The target is riboflavin kinase from Aromatoleum: MRETGTTVKLQGVVCSGLGEGTRFTTIDWVVEEFRTRLGFAPCPGTFNLRMDGARWEALRLRLLATRGIAITPRHGLCAAKCFPVRLAGRLSGALVLPDMDDYPPDKLEVIAPLPVRHTLGLADGDAVQLHVVTGWRGGLPMSPCVGAAPHPLLPDVPA

The starting design is an 80-residue minibinder: MSEEELDEYVEEFNEVYEKHMKAMERNEDPKVIDALADELRRMKRSYRRMGILEPLKELARRKGKYFGNVSNGIMPLDEA

Backbone model:
């Protein structure tokens, strides 16, 4: 696949959430929506990063304005959108951005087909590098990689 | 309104929130799941009209409790 999109490199700090990511990622219809839209079933849980700085602030505004990979909700939940990511240069997954005004501006949640903390040996307070794919140029649609390789950030790391 | 009174609203909301989450986890009847979502929306609309929605969100966040938009969930409830 020829890279035609914009990829942004950032650093974030590993943090813990309230455990809601684990619950949502074990609900059957949620798993199937991610599988359909992203091409993988998430390992239960979300990997959370605390983000700050001008590069993150600019990227966040760009992601809010970008279509991304749409996640269609059910049962009164809000919509979300996803962007492909690669963590620590090794593990592919997706950034999940819920469509709500009050989503914390310093929070970044990632889902992946493998357990992120274990796979990368990470704990709260650790810094980790990530690459975020923000869009495509030259007529390639954001959602499908039509005529190209599957999402290039999907994991190729052994379990 | 005192923090004790606000905390009672947070607890009331979380009881219904927990029922909604469990109903989805257990694949209960979609009509039951949707009714719980509607109840959560009605509660949030009430808090907004009372002018306490933002204080309730702040209190829940500070106490590490679930309250719709302040949860760490990836697909929070729609706001009414």
């Amino acid at each position: 696949m020829r890279e035609t999109g914009t990829t942004v490199k950032l650093q974030g700090v590993v943090c813990s959430g309230l455990g809601e990511g684990t619950r949502f990622t074990t609900i059957d219809w949620v798993v199937e929506e991610f599988r359909t839209r992203l091409g993988f079933a998430p390992c239960p849980g979300t990997f959370n990063l605390r983000m700050d700085g001008a590069r993150w602030e600019a990227l966040r505004l760009r992601l809010l304005a970008t279509r991304g990979i749409a996640i269609t909700p059910r049962h009164g939940l809000c919509a979300a959108k996803c962007f492909p990511v690669r963590l620590a240069g090794r593990l592919s997954g997706a950034l999940v951005l819920p469509d709500m005004d009050d989503y914390p501006p310093d929070k970044l949640e990632v889902i992946a087909p493998l357990p992120v903390r274990h796979t990368l040996g990470l704990a709260d307070g650790d810094a980790v590098q990530l690459h975020v794919v923000t869009g495509w140029r030259g007529g390639l649609p954001m959602s499908p990689c039509v005529g190209a390789a599957p999402h290039p950030l999907l994991p190729d790391v052994p379990a | 309104m005192s923090e004790e009174e606000l905390d009672e609203y947070v607890e009331e909301f979380n009881e219904v929130y927990e029922k909604h989450m469990k109903a989805m986890e257990r694949n209960e009847d979609p009509k039951v799941i949707d009714a719980l979502a509607d109840e959560l929306r009605r509660m949030k609309r009430s808090y907004r009209r009372m002018g306490i929605l933002e204080p309730l969100k702040e209190l829940a966040r500070r106490k590490g409790k679930y309250f719709g938009n302040v949860s760490n969930g990836i697909m929070p409830l729609d706001e009414a």

The site combines a hydrophobic patch, including the target's Phe24, Trp29, Phe34, Leu77 and Val96, with polar residues such as its Glu20, Arg23, His75 and Asp102. The binder meets it with its helices and a long C-terminal loop. Every structure here is computed, and each outcome reflects a prediction about the interface rather than a measurement of binding.

What happens with serine in place of Tyr66 and phenylalanine in place of Ile74, both in the binder's loop? Predicted affinity holds about level, and the starting design remains the baseline. Ser66 still hydrogen-bonds to the target's Glu20 but gives up its Leu18. Phe74, like isoleucine, lies against the target's Phe24, Phe34 and Val96, though it misses Thr46. The swaps may each be harmless, or they may cancel.

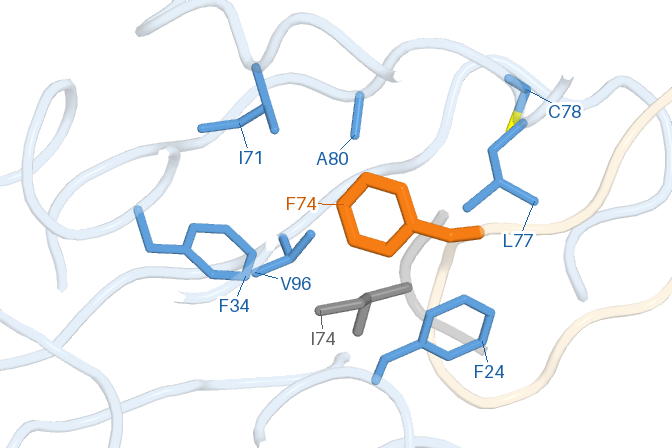
Phenylalanine (orange) in place of Ile74 (gray) is shown near the target's Phe24, Phe34 and Val96 (blue), with the old binder laid onto the new pose. Only one of the repeated predictions is pictured each time, with dashes for its possible hydrogen bonds; the text goes by what most predictions agree on, which may be fewer bonds.

What if serine in place of Tyr66 comes with alanine in place of Val70? Predicted affinity rises, and both swaps enter the baseline. Valine has no stable partner, whereas Ala70 rests against the target's Met100, Asp102 and Tyr103. The binder's Ser71 gains a backbone hydrogen bond to the target's Lys107, and the binder's Glu54 no longer sits near the like-charged target Asp102. A smaller side chain may let the loop settle closer, though neither swap is tested alone.

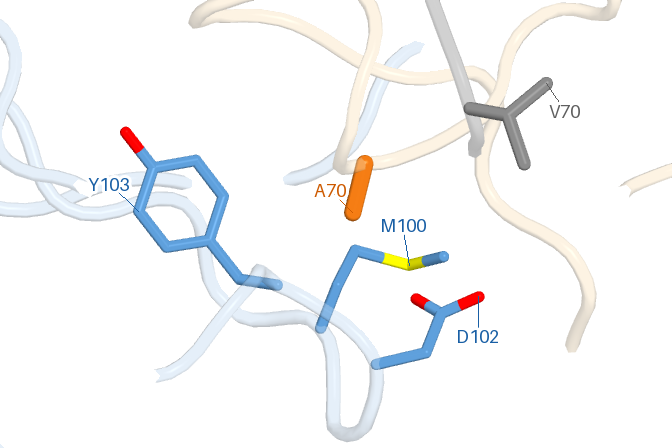
Alanine in place of Val70 appears by the target's Met100, Asp102 and Tyr103, with the old binder laid onto the new pose.

How does the loop take valine in place of Met75? This mutant underperforms badly in silico and is set aside. Methionine reaches the target's Phe24, Trp29, Val30 and Leu77, while valine keeps only Leu77. Being hydrophobic is apparently not enough when the side chain is this short.

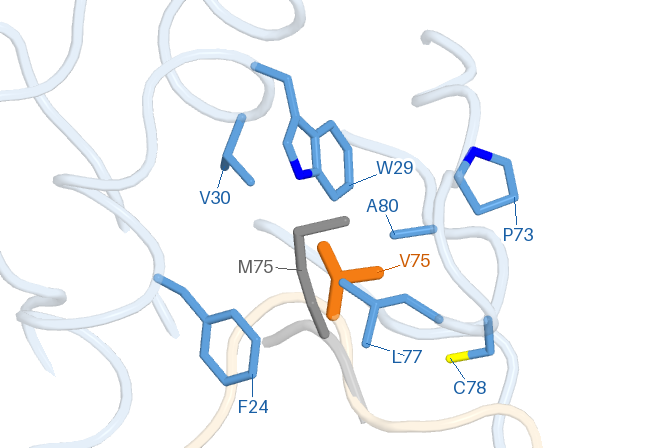
Valine in place of Met75 is drawn with the target's Phe24, Trp29, Val30 and Leu77.

In the binder's first helix, what comes of asparagine in place of Tyr17 and tryptophan in place of Glu18? Predicted affinity falls steeply, so the baseline stands. Tyr17 ordinarily leans on the target's Glu20 and hydrogen-bonds to it, while Glu18 forms a salt bridge with the target's Arg23. The mutant cannot be placed reliably on the target, so its contacts are unknown, and the blame cannot be divided.

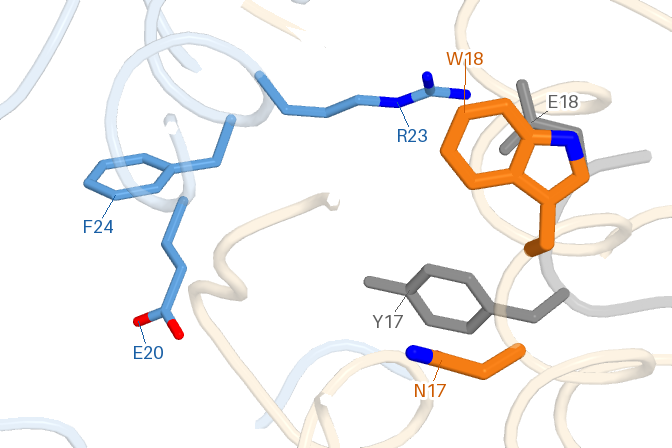
Asparagine in place of Tyr17 and tryptophan in place of Glu18 are shown with the target's Glu20, Arg23 and Phe24.

Back in the loop, what about valine in place of Pro76? The mutant underperforms by a wide margin in silico, and proline stays. Valine preserves the backbone hydrogen bond with the target's Cys78 and the contact with its Met100, but no longer nestles against its Cys78 and Pro98. The binder's Ala70 and Ser71 also lose contacts, suggesting that proline's rigid ring helps shape the surrounding loop.

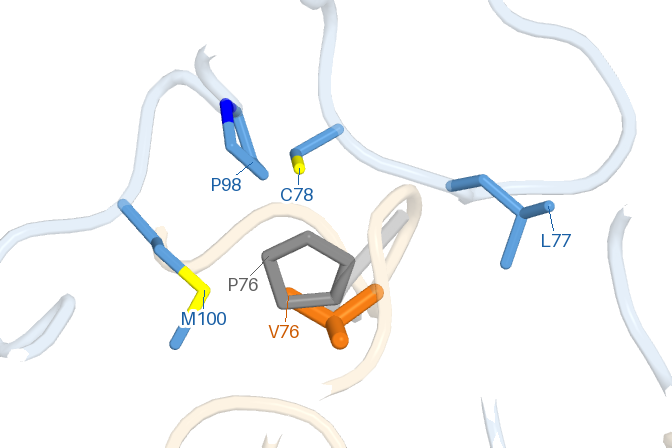
Valine in place of Pro76 appears with the target's Cys78, Pro98 and Met100.

What does a larger side chain do, with tryptophan in place of Met75? Predicted affinity falls sharply, and the swap is dropped. Tryptophan only grazes the target's Leu77 and Cys78, abandoning methionine's contacts with its Phe24, Trp29 and Val30. Next door, the binder's Ile74 trades the target's Phe34 for Phe24. The broad, stiff ring probably cannot fit where methionine does.

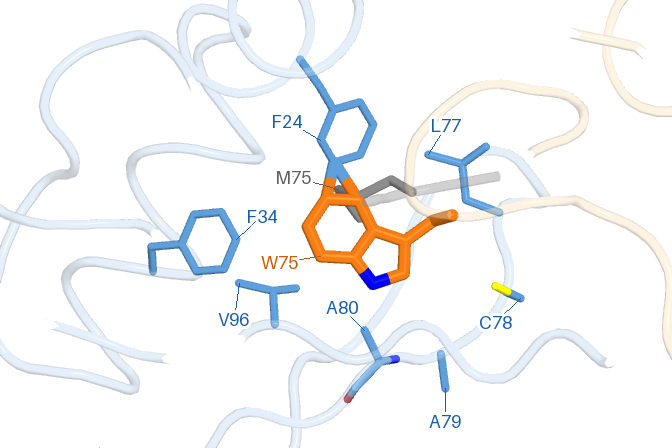
Tryptophan in place of Met75 is shown with the target's Phe24, Phe34, Leu77 and Cys78.

How does arginine in place of Met21 fare in the first helix? It underperforms heavily in silico, leaving the baseline unchanged. Both side chains lie against the target's Arg23 and Phe24, but arginine brings a positive charge close to that of Arg23. Repulsion is the likely cost, even with the packing preserved.

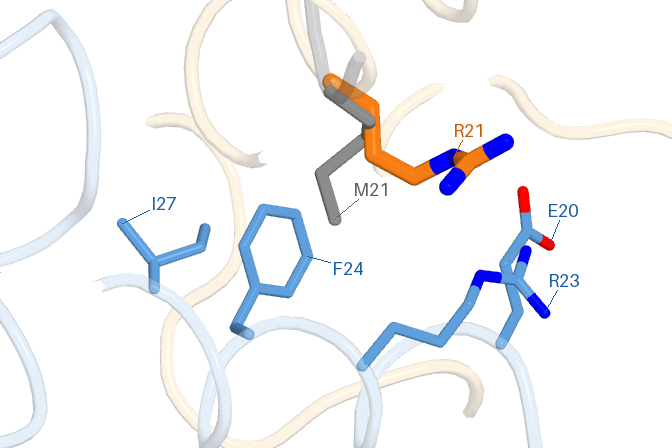
Arginine in place of Met21 is drawn beside the target's Arg23 and Phe24.

What if a loop side chain goes altogether, with glycine in place of Met75? Predicted affinity falls a long way, so methionine remains. Glycine merely brushes the target's Phe24 and Leu77 and misses its Trp29 and Val30, while the binder's Ala70 and Ile74 lose contacts too. The swap probably leaves the hydrophobic patch unfilled and loosens the loop.

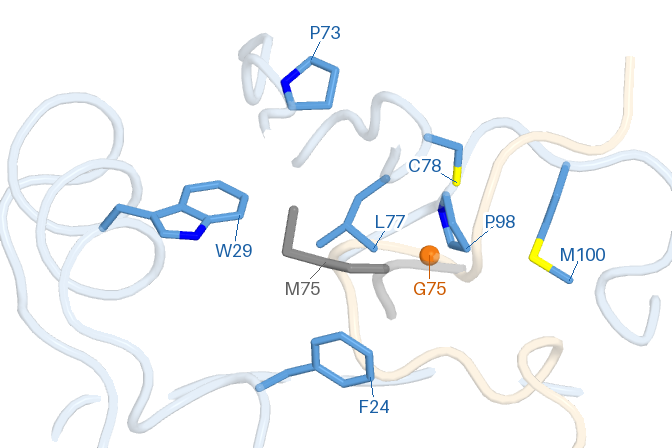
Glycine in place of Met75 appears with the target's Phe24, Trp29 and Leu77.

Does anything change when glycine in place of Met75 is joined by asparagine in place of Asp78? This mutant also underperforms the baseline in silico, though less severely, and is not kept. Gly75 again makes only glancing contacts. Further along the loop, Asn78 retains the backbone hydrogen bond with the target's Gly76 but no longer rests on its Cys78. Asparagine seems to soften the loss, for reasons the contacts do not reveal.

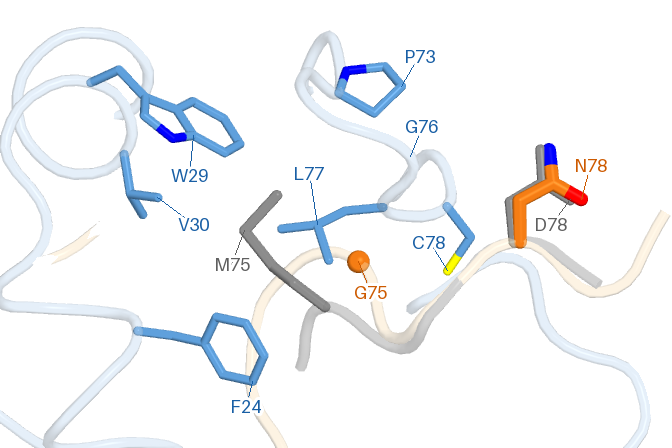
Glycine in place of Met75 and asparagine in place of Asp78 are shown with the target's Phe24, Gly76, Leu77 and Cys78.

What follows from phenylalanine in place of His20 in the first helix and serine in place of Asp34 in the second? Predicted affinity falls greatly, and neither swap survives. His20 hydrogen-bonds to the backbone of the target's His75, and Asp34 bonds to the same residue. Both bonds vanish and the binder shifts, with Phe20 finding no lasting partner and Ser34 just skimming the target's Leu77. Together, those bonds may hold the helices in position.

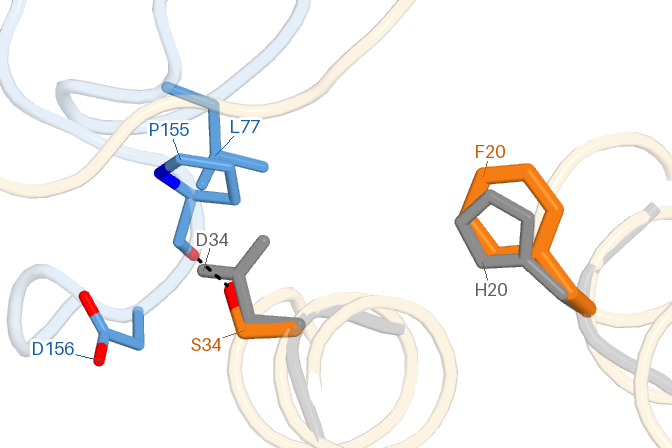
Phenylalanine in place of His20 and serine in place of Asp34 appear with the target's Leu77, Pro155 and Asp156, with the old binder laid onto the new pose.

And what of tyrosine in place of His20, on its own? The mutant outperforms in silico and becomes the baseline. Tyr20 keeps the hydrogen bond to the backbone of the target's His75 and adds packing against its Leu77, a contact the binder's Met24 gives up. Tyrosine plausibly suits this spot because it offers both a ring for packing and a hydroxyl, which phenylalanine lacks.

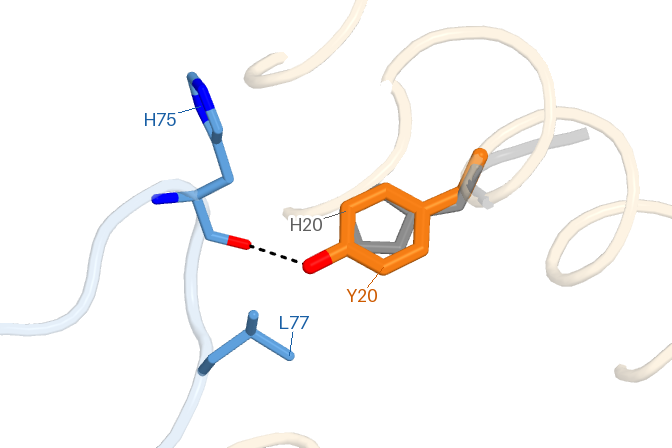
Tyrosine in place of His20 is drawn with the target's His75 and Leu77.

Where do alanine in place of Pro30, in the second helix, and isoleucine in place of Met75 lead? Predicted affinity falls, and the baseline holds. Position 30 scarcely meets the target's His75 either way. Ile75 lies against the target's Cys78 and Ala80 instead of the patch methionine occupies. That makes isoleucine, branched near the backbone like valine, the likelier cause, although the paired swaps leave this unproven.

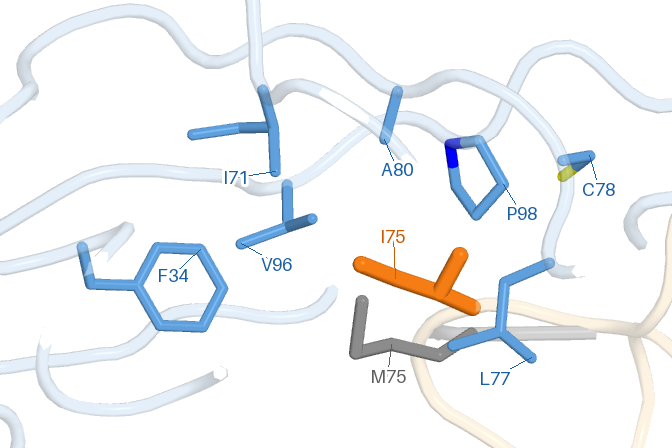
Isoleucine in place of Met75 is shown with the target's Leu77, Cys78 and Ala80.

What does asparagine in place of Tyr17 do by itself? Predicted affinity falls steeply, so tyrosine stays. Asn17 makes no consistent contact, losing both the hydrogen bond and the packing with the target's Glu20, and new contacts elsewhere do not compensate. Asparagine is presumably too short to bridge the gap, which may also help explain the earlier mutant that carries it.

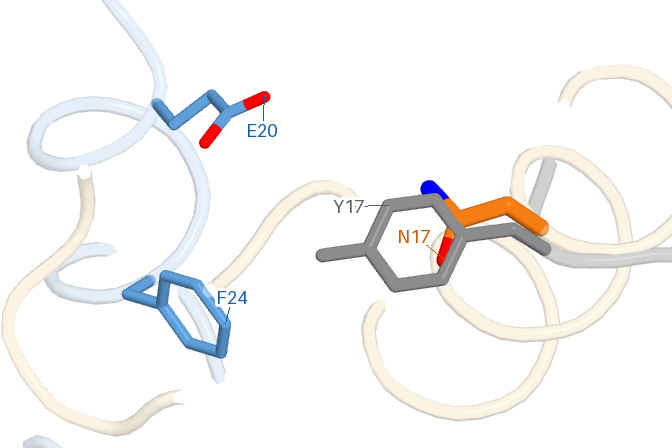
Asparagine in place of Tyr17 appears with the target's Glu20 and Phe24.

How does leucine in place of Met75 compare? It roughly matches the baseline in silico, and methionine is retained. Leucine misses the target's Trp29 but still reaches its Phe24, Val30 and Leu77. Taken together, the swaps here suggest a need for a fairly long aliphatic side chain that is slim near the backbone.

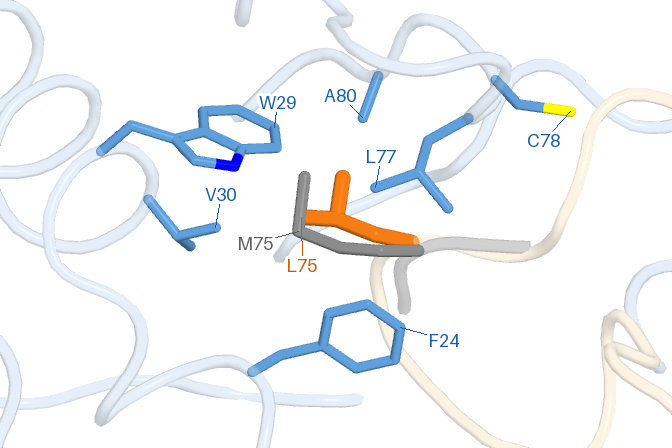
Leucine in place of Met75 is drawn with the target's Phe24, Trp29, Val30 and Leu77.

What results from histidine in place of Tyr20 with glutamate in place of Ser66? The mutant underperforms severely in silico and is discarded. His20 keeps the bond to the target's His75 but loses its Leu77, undoing the earlier gain. In the loop, Glu66 replaces a hydrogen bond to the target's Glu20 with a negative charge pressed against it, and that repulsion probably deepens the loss.

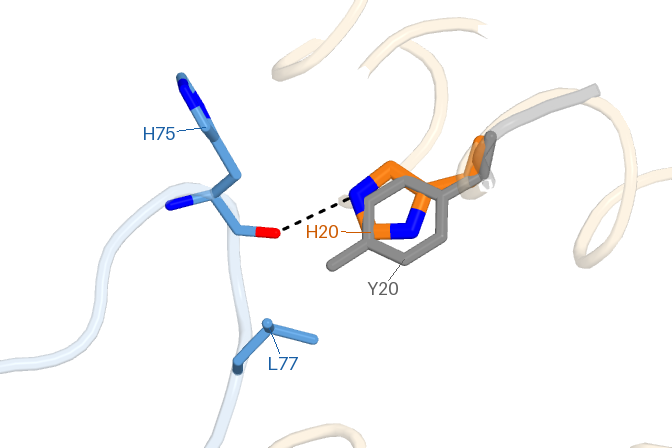
Histidine in place of Tyr20 is shown beside the target's His75 and Leu77.

With Tyr20 in the baseline, how does valine in place of Pro76 behave? Predicted affinity again falls sharply, and proline is kept. Valine holds the backbone bond and this time lies against both the target's Cys78 and its Met100. What recurs is the loss of the target's Pro98, and of Ala70's contacts with the target's Asp102 and Tyr103, supporting the idea that proline organizes the loop.

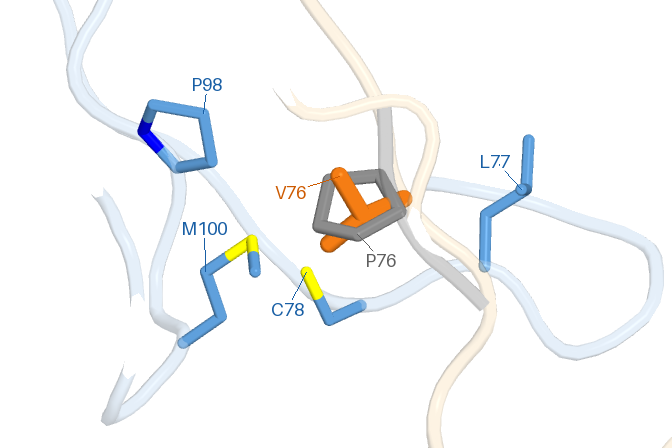
Valine in place of Pro76 is drawn with the target's Leu77, Cys78, Pro98 and Met100.

What happens to the first helix with proline in place of Met21? This mutant underperforms in silico and is not adopted. Proline still touches the target's Arg23 and Phe24. Further along, however, the binder's Glu25 loses its salt bridge to that arginine and its contact with the target's Ile27, and the binder's Asn27 no longer rests against the target's Asp28. Lacking a backbone amide hydrogen, proline may distort the helix.

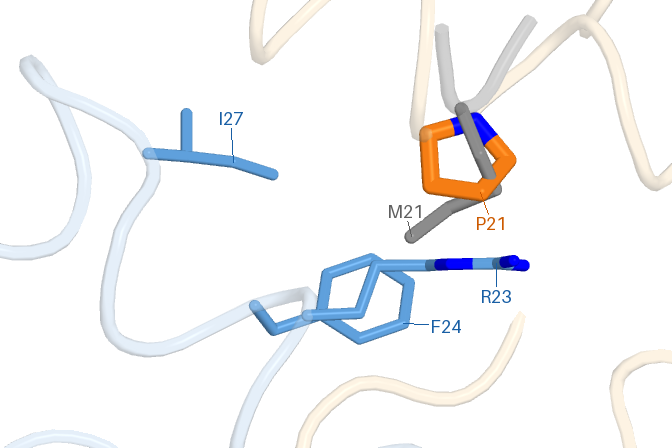
Proline in place of Met21 appears with the target's Arg23, Phe24 and Ile27.

The best design carries tyrosine in place of His20, serine in place of Tyr66 and alanine in place of Val70, and it far outperforms the start in silico, with a confidently predicted interface: MSEEELDEYVEEFNEVYEKYMKAMERNEDPKVIDALADELRRMKRSYRRMGILEPLKELARRKGKSFGNASNGIMPLDEA

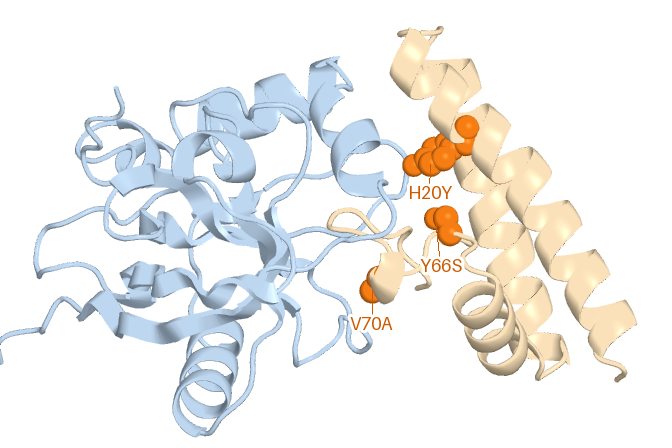
The whole final complex shows the target in pale blue and the binder in pale orange, with side chains that differ from the start as orange spheres.

What, then, does this target want from a binder? In the loop, the predictions favor close hydrophobic fit: methionine or leucine at 75 against the target's Phe24, Val30 and Leu77, a hydrophobic residue at 74 against its Phe34 and Val96, and proline at 76 against its Cys78 and Pro98. They also favor the small pair Ser66 and Ala70, judged together.

On the helices, they favor tyrosines at 17 and 20, which combine hydrogen bonding with packing, and methionine at 21. The binder's Glu18 and Glu25 pair with the target's Arg23, and the binder's Asp34 bonds to the target's His75, though none of these acids is tested alone. The predictions argue against like charges beside the target's Arg23 and probably its Glu20, against proline at 21 or valine at 76, and against a residue at 75 that is tiny, bulky or branched next to the backbone.